Q: The site centers on a tyrosine that sits on a helix near an exposed strand edge. It belongs to the acyl-CoA thioester hydrolase YbgC from Alphaproteobacteria, and the binder is a 63-residue minibinder.

The target is: MTHRLPIRVYYEDTDMAGIVYYANYLKFIERGRTEFVRELGVDQRQLKEDEGIVFAVRHVDADYLGSAKFDDMLSVETTIETITGVRLVFRQDVRRDGDLLFTALVTIVAINEAGAPARLPANIRRKLH

The starting binder is: GTIVEFRVKLDAEAIPIFTAVMEKVRREARGSSPVESRRIQADAAKGAGEKYGFSVEVFERER

A model of the two together, with the target as the first chain:
């Protein structure tokens, strides 16, 4: 299953040369992950309030392959690569008209209030089965 | 033209460092073209990786 989030590039996303600065791709893909987990039935605000559990990014492997510019319409495309009881690895691609501009493997862990690993929500864990 | 690509591997501690470096580069960059901007950003990422201990590989080629 591939989740797709459309994002338009605004001037605030760009540097002086008119291209999206590199840290901003990490922000775009965070939005993609947030919307994907929401679609899976996870309310992150409620999860924190009720259980003290938040998701943390543990690792990012990223390739910066192409440039995006003002007014480009990007597609943030998210798939689940692996799931365990406590860890979730996403593949996240950013495309413009099918052209791959950025690709990442993002490792997420669920952590409790003490900062220790916690089980992923049942809604996400069900995707294992 | 020149194509500049790069790869980063960031653990949890490196992510905020990388983000801060790239944000600073955005504010201070003097690149006049997309290629120059990409080179400036790739070079800054590589320098940060060397200073703070995360992996950055830069690939440049002509097309």
């Amino acid at each position: 299953m591939t989740h797709r989030l459309p994002i338009r590039v605004y001037y605030e996303d760009t540097d002086m040369a008119g291209i999206v600065y590199y840290a901003n791709y990490l922000k775009f893909i965070e939005r993609g992950r947030t919307e994907f987990v929401r679609e899976l039935g996870v309310d992150q605000r409620q999860l924190k309030e009720d259980e003290g559990i938040v998701f943390a990014v543990r690792h990012v492997d990223a390739d910066y392959l192409g440039s995006a510019k003002f007014d480009d319409m990007l597609s943030v495309e998210t798939t689940i690569e692996t799931i365990t009881g406590v860890r979730l690895v996403f593949r996240q691609d950013v495309r413009r008209d099918g052209d791959l501009l950025f690709t990442a493997l993002v490792t997420i862990v669920a952590i409790n209030e003490a900062g220790a690993p916690a089980r992923l929500p049942a809604n996400i864990r069900r995707k294992l089965h | 033209g020149t194509i500049v690509e790069f790869r980063v591997k960031l653990d949890a501690e490196a992510i905020p460092i990388f983000t801060a470096v790239m944000e600073k580069v955005r504010r201070e960059a003097r690149g006049s073209s997309p290629v120059e901007s990409r080179r400036i950003q790739a070079d800054a990422a590589k320098g940060a990786g060397e200073k703070y201990g995360f992996s950055v590989e830069v690939f440049e080629r002509e097309r």

How do they meet?

A: Every structure and outcome here is predicted by computation, and none is measured. The binder's first strand pairs with the target's strand from Arg58 to Tyr64. Its helices cover that central tyrosine, target Tyr22, along with neighboring Tyr21 and the loop around Asp15. Each round alters the incumbent, the best design so far.

Q: Will Thr19Ile + Arg38Met let the binder engage the target more strongly?

A: No, far less strongly in the prediction, so the starting design stays. Binder Thr19, on the first helix, only grazes target Ala23 and Leu26, while Arg38, on the second, hydrogen-bonds to target Ser67 and the Gly66 backbone. Methionine cannot replace those bonds, but the variant has no reliable placement, and neither change can be singled out.

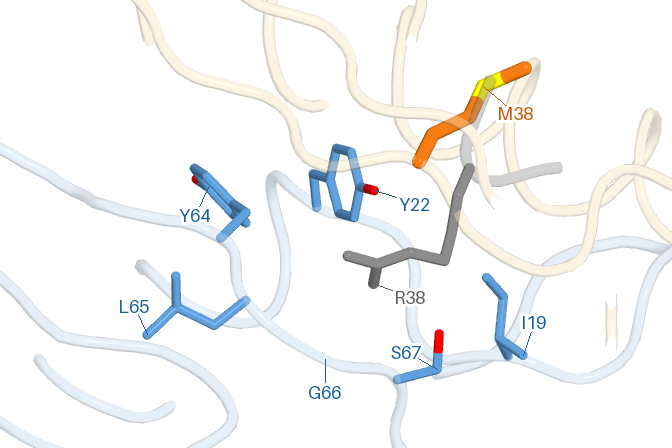
Arg38Met, laid onto the earlier pose near target Ile19, Gly66 and Ser67, with the old side chain gray, the new one orange and target residues blue. Only one of the repeated predictions is pictured each time, with dashes for its possible hydrogen bonds; only those that persist from model to model count as bonds in the text.

Q: Is Ala29Phe + Gln41Trp bad news for binding?

A: Yes, predicted binding falls, and the pair is dropped. Phe29, in the binder's loop, gains contact with target Asp15 through Ala17. On the second helix, Trp41 still meets target Tyr21 and Tyr22 but lacks glutamine's hydrogen bond to the Tyr22 backbone. The added surface may not repay that loss.

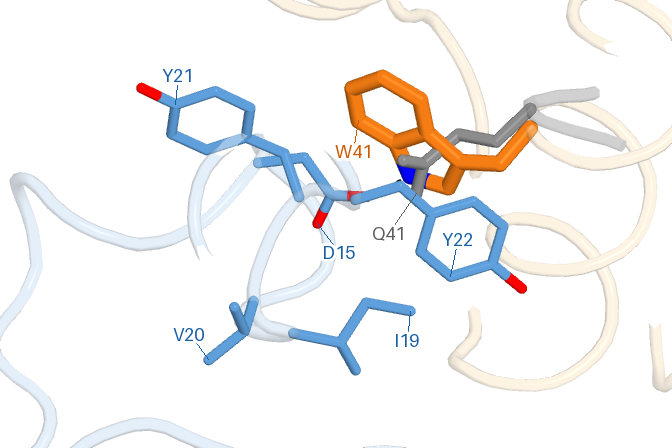
Gln41Trp beside target Asp15, Tyr21 and Tyr22.

Q: With Phe6Tyr + Met22Val + Gly31Leu + Gln41Trp, would the binder hold on more firmly?

A: No, much less firmly as modelled, so the incumbent stays. Binder Tyr6 keeps phenylalanine's partners, Val22 adds target Tyr21, and Leu31 reaches target Asp15 and Ala17. Trp41 again loses the backbone bond, and binder Ile15 leaves target Val60. The blame cannot be divided among four changes.

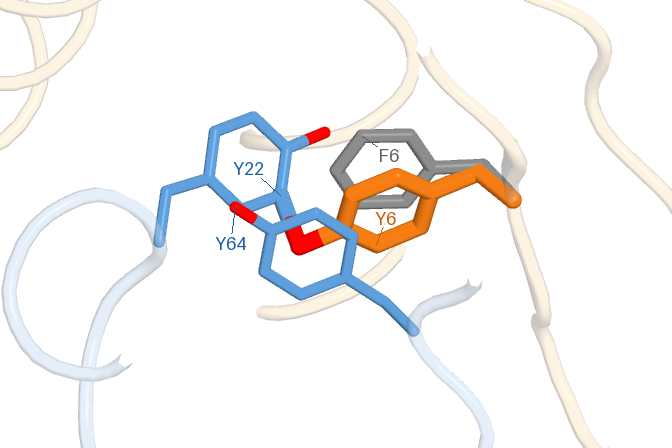
Phe6Tyr beside target Tyr22 and Tyr64.

Q: Does Gly31Pro cost us anything in binding?

A: No, it gains predicted binding and becomes the incumbent. Glycine in this binder loop hardly reaches target Ala17, whereas proline rests against both Met16 and Ala17. Its ring probably supplies nonpolar surface while stiffening the loop. The gain comes even though binder Gln41 loses its hydrogen bond to target Asp15.

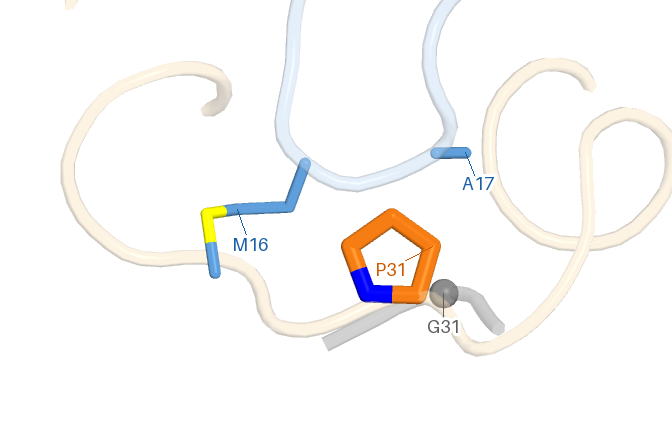
Gly31Pro beside target Met16 and Ala17.

Q: Will Glu5Gln + Phe6Leu make the binder engage more strongly?

A: Yes, far more strongly by prediction, and both carry forward. On the binder's first strand, Gln5 keeps contact with target Leu65 and adds a hydrogen bond to Asp63, an acid that glutamate might repel. Leu6 meets target Tyr22 and Tyr64 as phenylalanine does, perhaps fitting more easily. Either change could account for the gain.

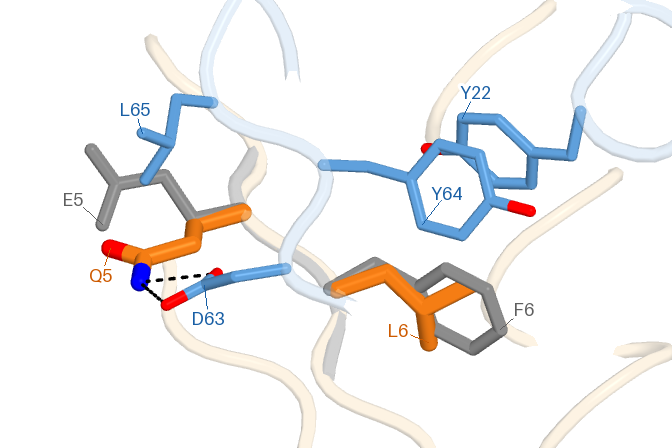
Glu5Gln + Phe6Leu with target Tyr22, Asp63, Tyr64 and Leu65.

Q: Is Gln5Glu + Leu6Met + Phe18Tyr + Phe59Thr bad news?

A: No, it's good news for predicted binding, and this is the new incumbent. Tyr18, on the binder's first helix, keeps its ring against target Leu26 and Tyr64 and adds a hydrogen bond to Tyr64. Met6 retains leucine's partners, Glu5 gives up the bond to target Asp63, and Thr59, on the second strand, has no lasting target contact. The new hydroxyl plausibly helps, but its effect isn't isolated.

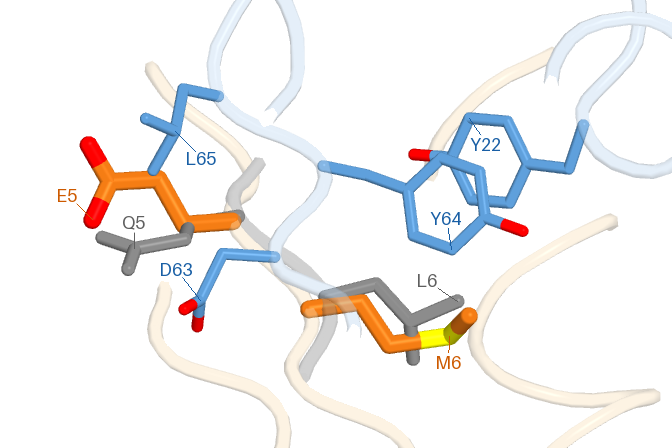
Gln5Glu + Leu6Met with target Tyr22, Asp63, Tyr64 and Leu65.

Q: Would Ala29Ser + Ser37Leu give a firmer hold?

A: No, the computed hold is far weaker, and neither is kept. Binder Ser29 only brushes the target. On the second helix, Leu37 replaces serine's hydrogen bond to target Asp15 with a greasy contact, probably a poor match for an acid. Binder Glu23 also loses target Tyr21, and binder Arg26 loses its bond to the target's Glu12 backbone.

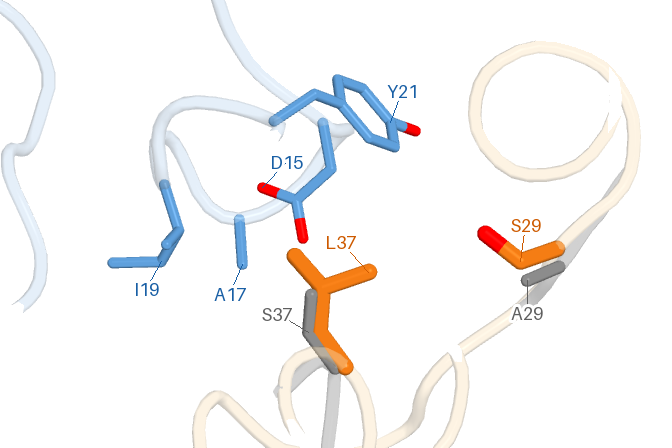
Ala29Ser + Ser37Leu near target Asp15, Ala17, Ile19 and Tyr21.

Q: Does Arg7Phe + Leu10Val + Tyr18Phe + Glu23Asn cost us anything?

A: Yes, predicted binding is lost, so the incumbent stands. Binder Val10 preserves the strand pairing, but Phe7 forfeits a salt bridge to target Asp61, and Phe18 the hydrogen bond to target Tyr64. Asn23 loses both a hydrogen bond to target Tyr21 and a salt bridge to Lys27. These polar links may matter collectively.

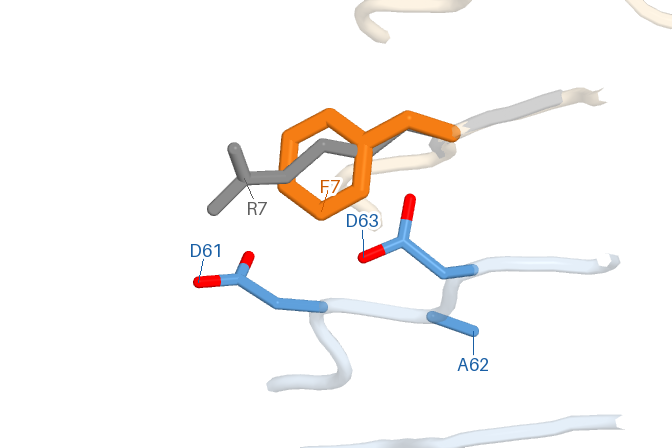
Arg7Phe beside target Asp61, Ala62 and Asp63.

Q: Will Val8Met + Leu10Phe + Glu23Ser + Arg26Lys strengthen engagement?

A: No, it is predicted to be much weaker, and the set is discarded. Binder Met8 reaches target Tyr64, and Phe10 reaches target Leu26 and Val60. On the first helix, however, Ser23 loses glutamate's polar links, and Lys26 bonds to the backbone of target Glu12 but no longer Thr14. Arginine's broad tip may bridge those residues better.

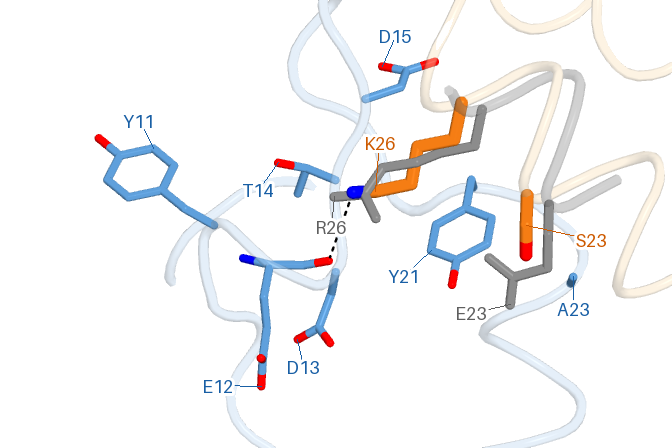
Glu23Ser + Arg26Lys near target Glu12, Thr14, Asp15 and Tyr21.

Q: Is Arg38Asn bad news for binding?

A: No, neither good nor bad in the prediction, and Arg38 stays. Asparagine keeps a hydrogen bond to target Ser67 while losing contact with Ile19 and the bonds to the Leu65 and Gly66 backbone. Those interactions apparently contribute less than their appearance suggests.

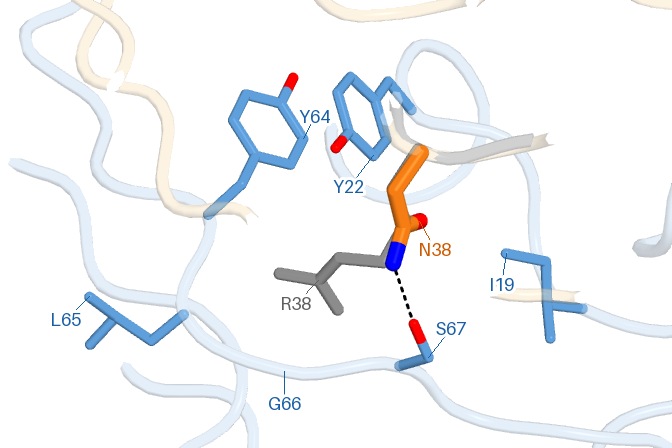
Arg38Asn near target Ile19, Leu65, Gly66 and Ser67.

Q: With Gly1Ser + Thr19Val, would the binder hold on more firmly?

A: No, about as firmly as before by prediction, so nothing is adopted. Binder position 1 makes no persistent target contact either way. Val19, similar in shape to threonine, skims target Ala23 and Leu26 just as lightly.

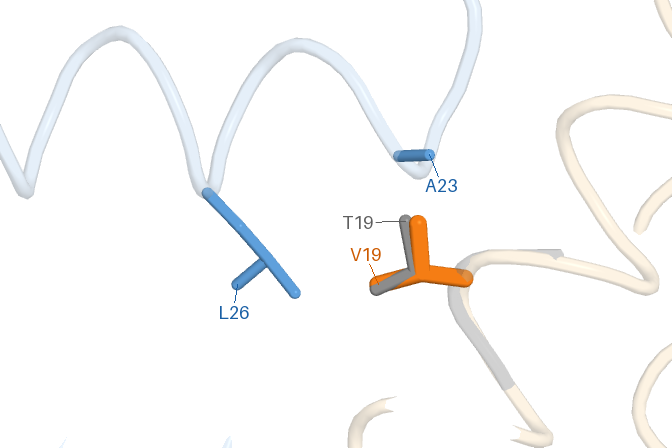
Thr19Val beside target Ala23 and Leu26.

Q: Does Val8Ala + Thr19Ile cost any binding?

A: No cost; predicted binding holds, and the incumbent remains. Binder position 8 pairs with target Ala62 through its backbone, which alanine does equally well. Ile19 settles against target Leu26 with no net benefit for the pair. Its tolerance here casts suspicion on Arg38Met in the first round, although the surrounding sequence differs.

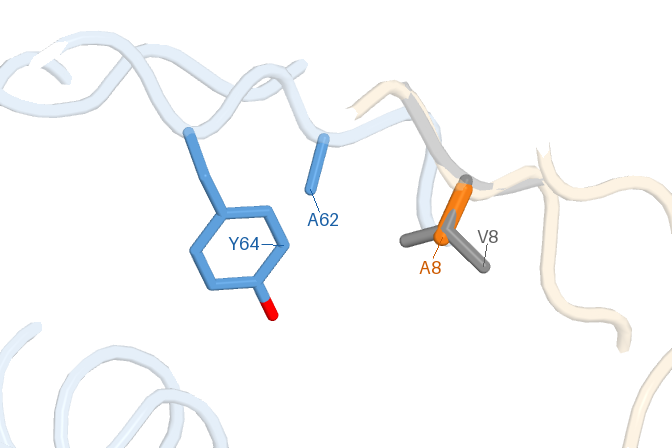
Val8Ala beside target Ala62 and Tyr64.

Q: Will Val8Ala + Arg38Ala let it engage more strongly?

A: No, about as strongly in the model, and neither carries forward. Binder Ala8 again preserves the strand pairing. Ala38 loses all of arginine's hydrogen bonds to the target and scarcely reaches target Ile19 and Tyr22, further suggesting that the long side chain is dispensable.

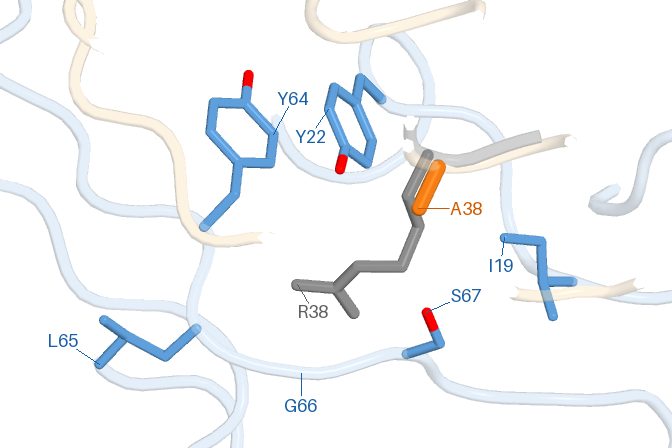
Arg38Ala near target Ile19, Tyr22, Gly66 and Ser67.

Q: Is Gln41Leu bad news?

A: Yes, very bad news for predicted binding, so Gln41 stays. Leucine still lies against target Tyr21 and Tyr22, but its side chain cannot hydrogen-bond to the Tyr22 backbone. Binder Glu23 also loses its bond to target Tyr21. Both tryptophan variants lack the same backbone bond, so glutamine's amide looks like an anchor.

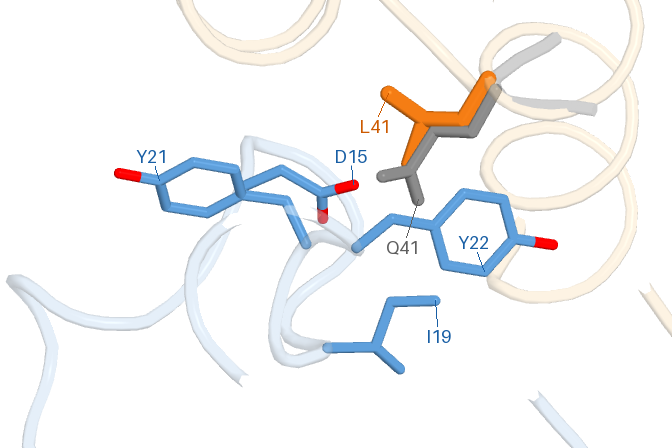
Gln41Leu beside target Asp15, Ile19, Tyr21 and Tyr22.

Q: Would the binder hold more firmly with Met6Lys?

A: No, far less firmly by prediction, and Met6 is retained. Lysine keeps contact with target Tyr22 and Tyr64 and even adds a hydrogen bond to Tyr22. Tucking a charge against those rings probably costs more than the bond returns. Nearby, binder Tyr18 no longer rests against target Tyr64.

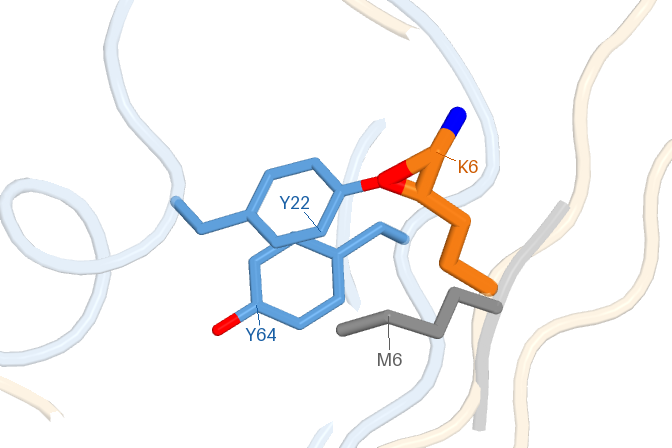
Met6Lys beside target Tyr22 and Tyr64.

Q: Does Met6Asn cost us anything?

A: Yes, computed binding drops, though less than with lysine, and the incumbent stays. Asparagine also touches both target tyrosines and hydrogen-bonds to Tyr22. It is uncharged, so this spot seems to prefer a nonpolar side chain even over a neutral polar one.

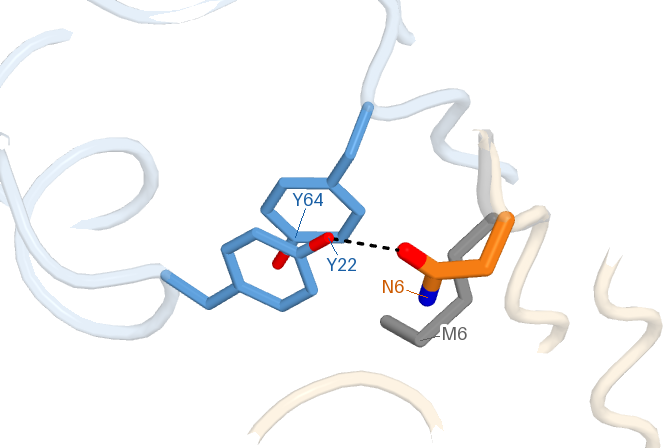
Met6Asn beside target Tyr22 and Tyr64.

Q: Will Arg38Tyr make engagement stronger?

A: No, far weaker as modelled, and it is set aside. The ring lies against target Ile19, Tyr22 and Ser67 without arginine's hydrogen bonds, and binder Glu23 loses its bond to target Tyr21. Since asparagine and alanine are tolerated, the likelier problem is bulky, largely nonpolar material in this space. That would also fit the methionine variant.

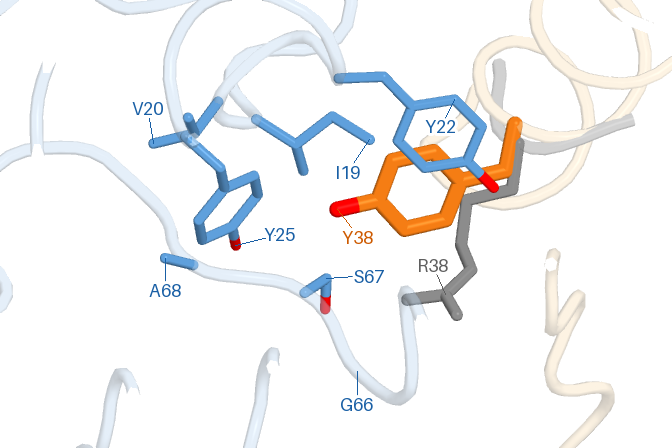
Arg38Tyr near target Ile19, Tyr22 and Ser67.

Q: Is Arg30Lys bad news for binding?

A: No, the prediction is neither good nor bad, and Arg30 stays. Arginine in this binder loop leans on target Met16, while lysine keeps the charge but makes only glancing contact. That interaction seems to add little.

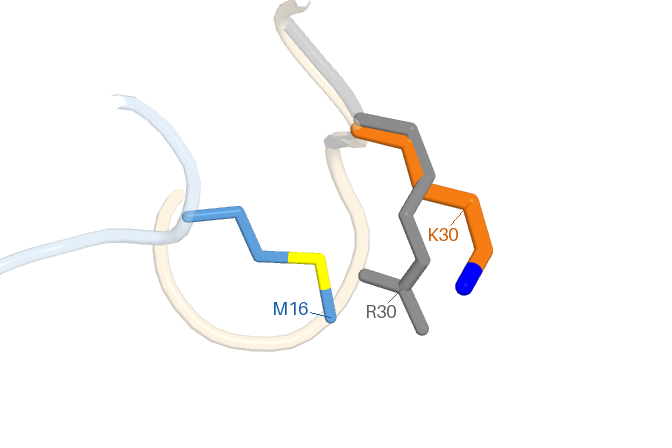
Arg30Lys beside target Met16.

Q: With Ser33Val, would the hold be firmer?

A: No, it is expected to be about as firm, leaving the incumbent in place. Both side chains at this binder loop position merely graze target Ala17, so valine's extra nonpolar surface apparently goes unused.

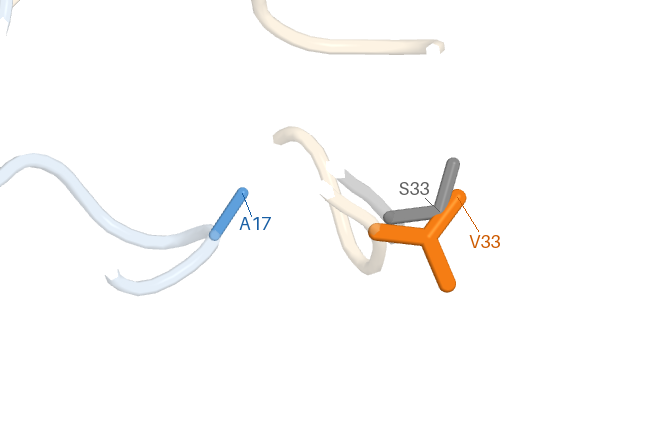
Ser33Val beside target Ala17.

Q: Which design comes out best overall?

A: The incumbent from the sixth round, which differs from the start by Phe6Met + Phe18Tyr + Gly31Pro + Phe59Thr. Its predicted binding is far better than the start's, and its interface is modelled with confidence.

Its sequence is: GTIVEMRVKLDAEAIPIYTAVMEKVRREARPSSPVESRRIQADAAKGAGEKYGFSVEVTERER

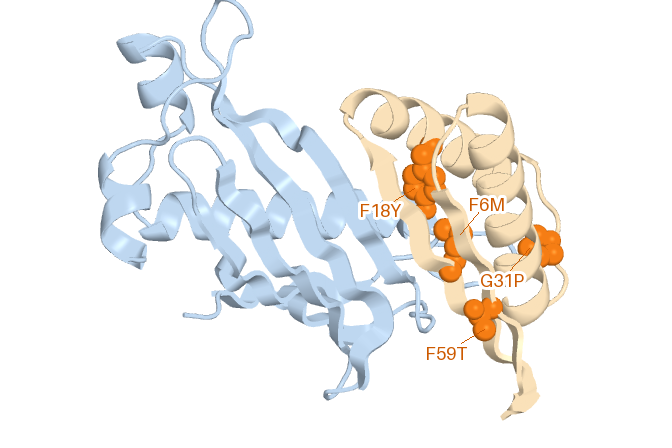
The whole final complex, with the target pale blue, the binder pale orange and side chains that differ from the start as orange spheres.

Q: What does this target want from a binder?

A: The predictions favor a binder strand paired by its backbone with target Arg58 through Tyr64. Beside it, they favor a flexible nonpolar side chain, methionine or leucine, at binder position 6 against target Tyr22 and Tyr64. Tyrosine at binder position 18 may help through its hydroxyl, and proline at 31 suits target Met16 and Ala17.

They also favor well-placed polar groups, most clearly binder Gln41 bonding to the target's Tyr22 backbone. Combined changes suggest keeping binder Ser37 for target Asp15, Arg26 for the target's Glu12 and Thr14 backbone, Glu23 for target Tyr21 and Lys27, and Arg7 for target Asp61.

Binder positions 1, 8, 19, 30 and 33 tolerate modest swaps, and 38 accepts arginine or something small. The predictions argue against lysine or asparagine at 6, hydrophobic replacements at 41 and probably 37, and bulky uncharged side chains at 38.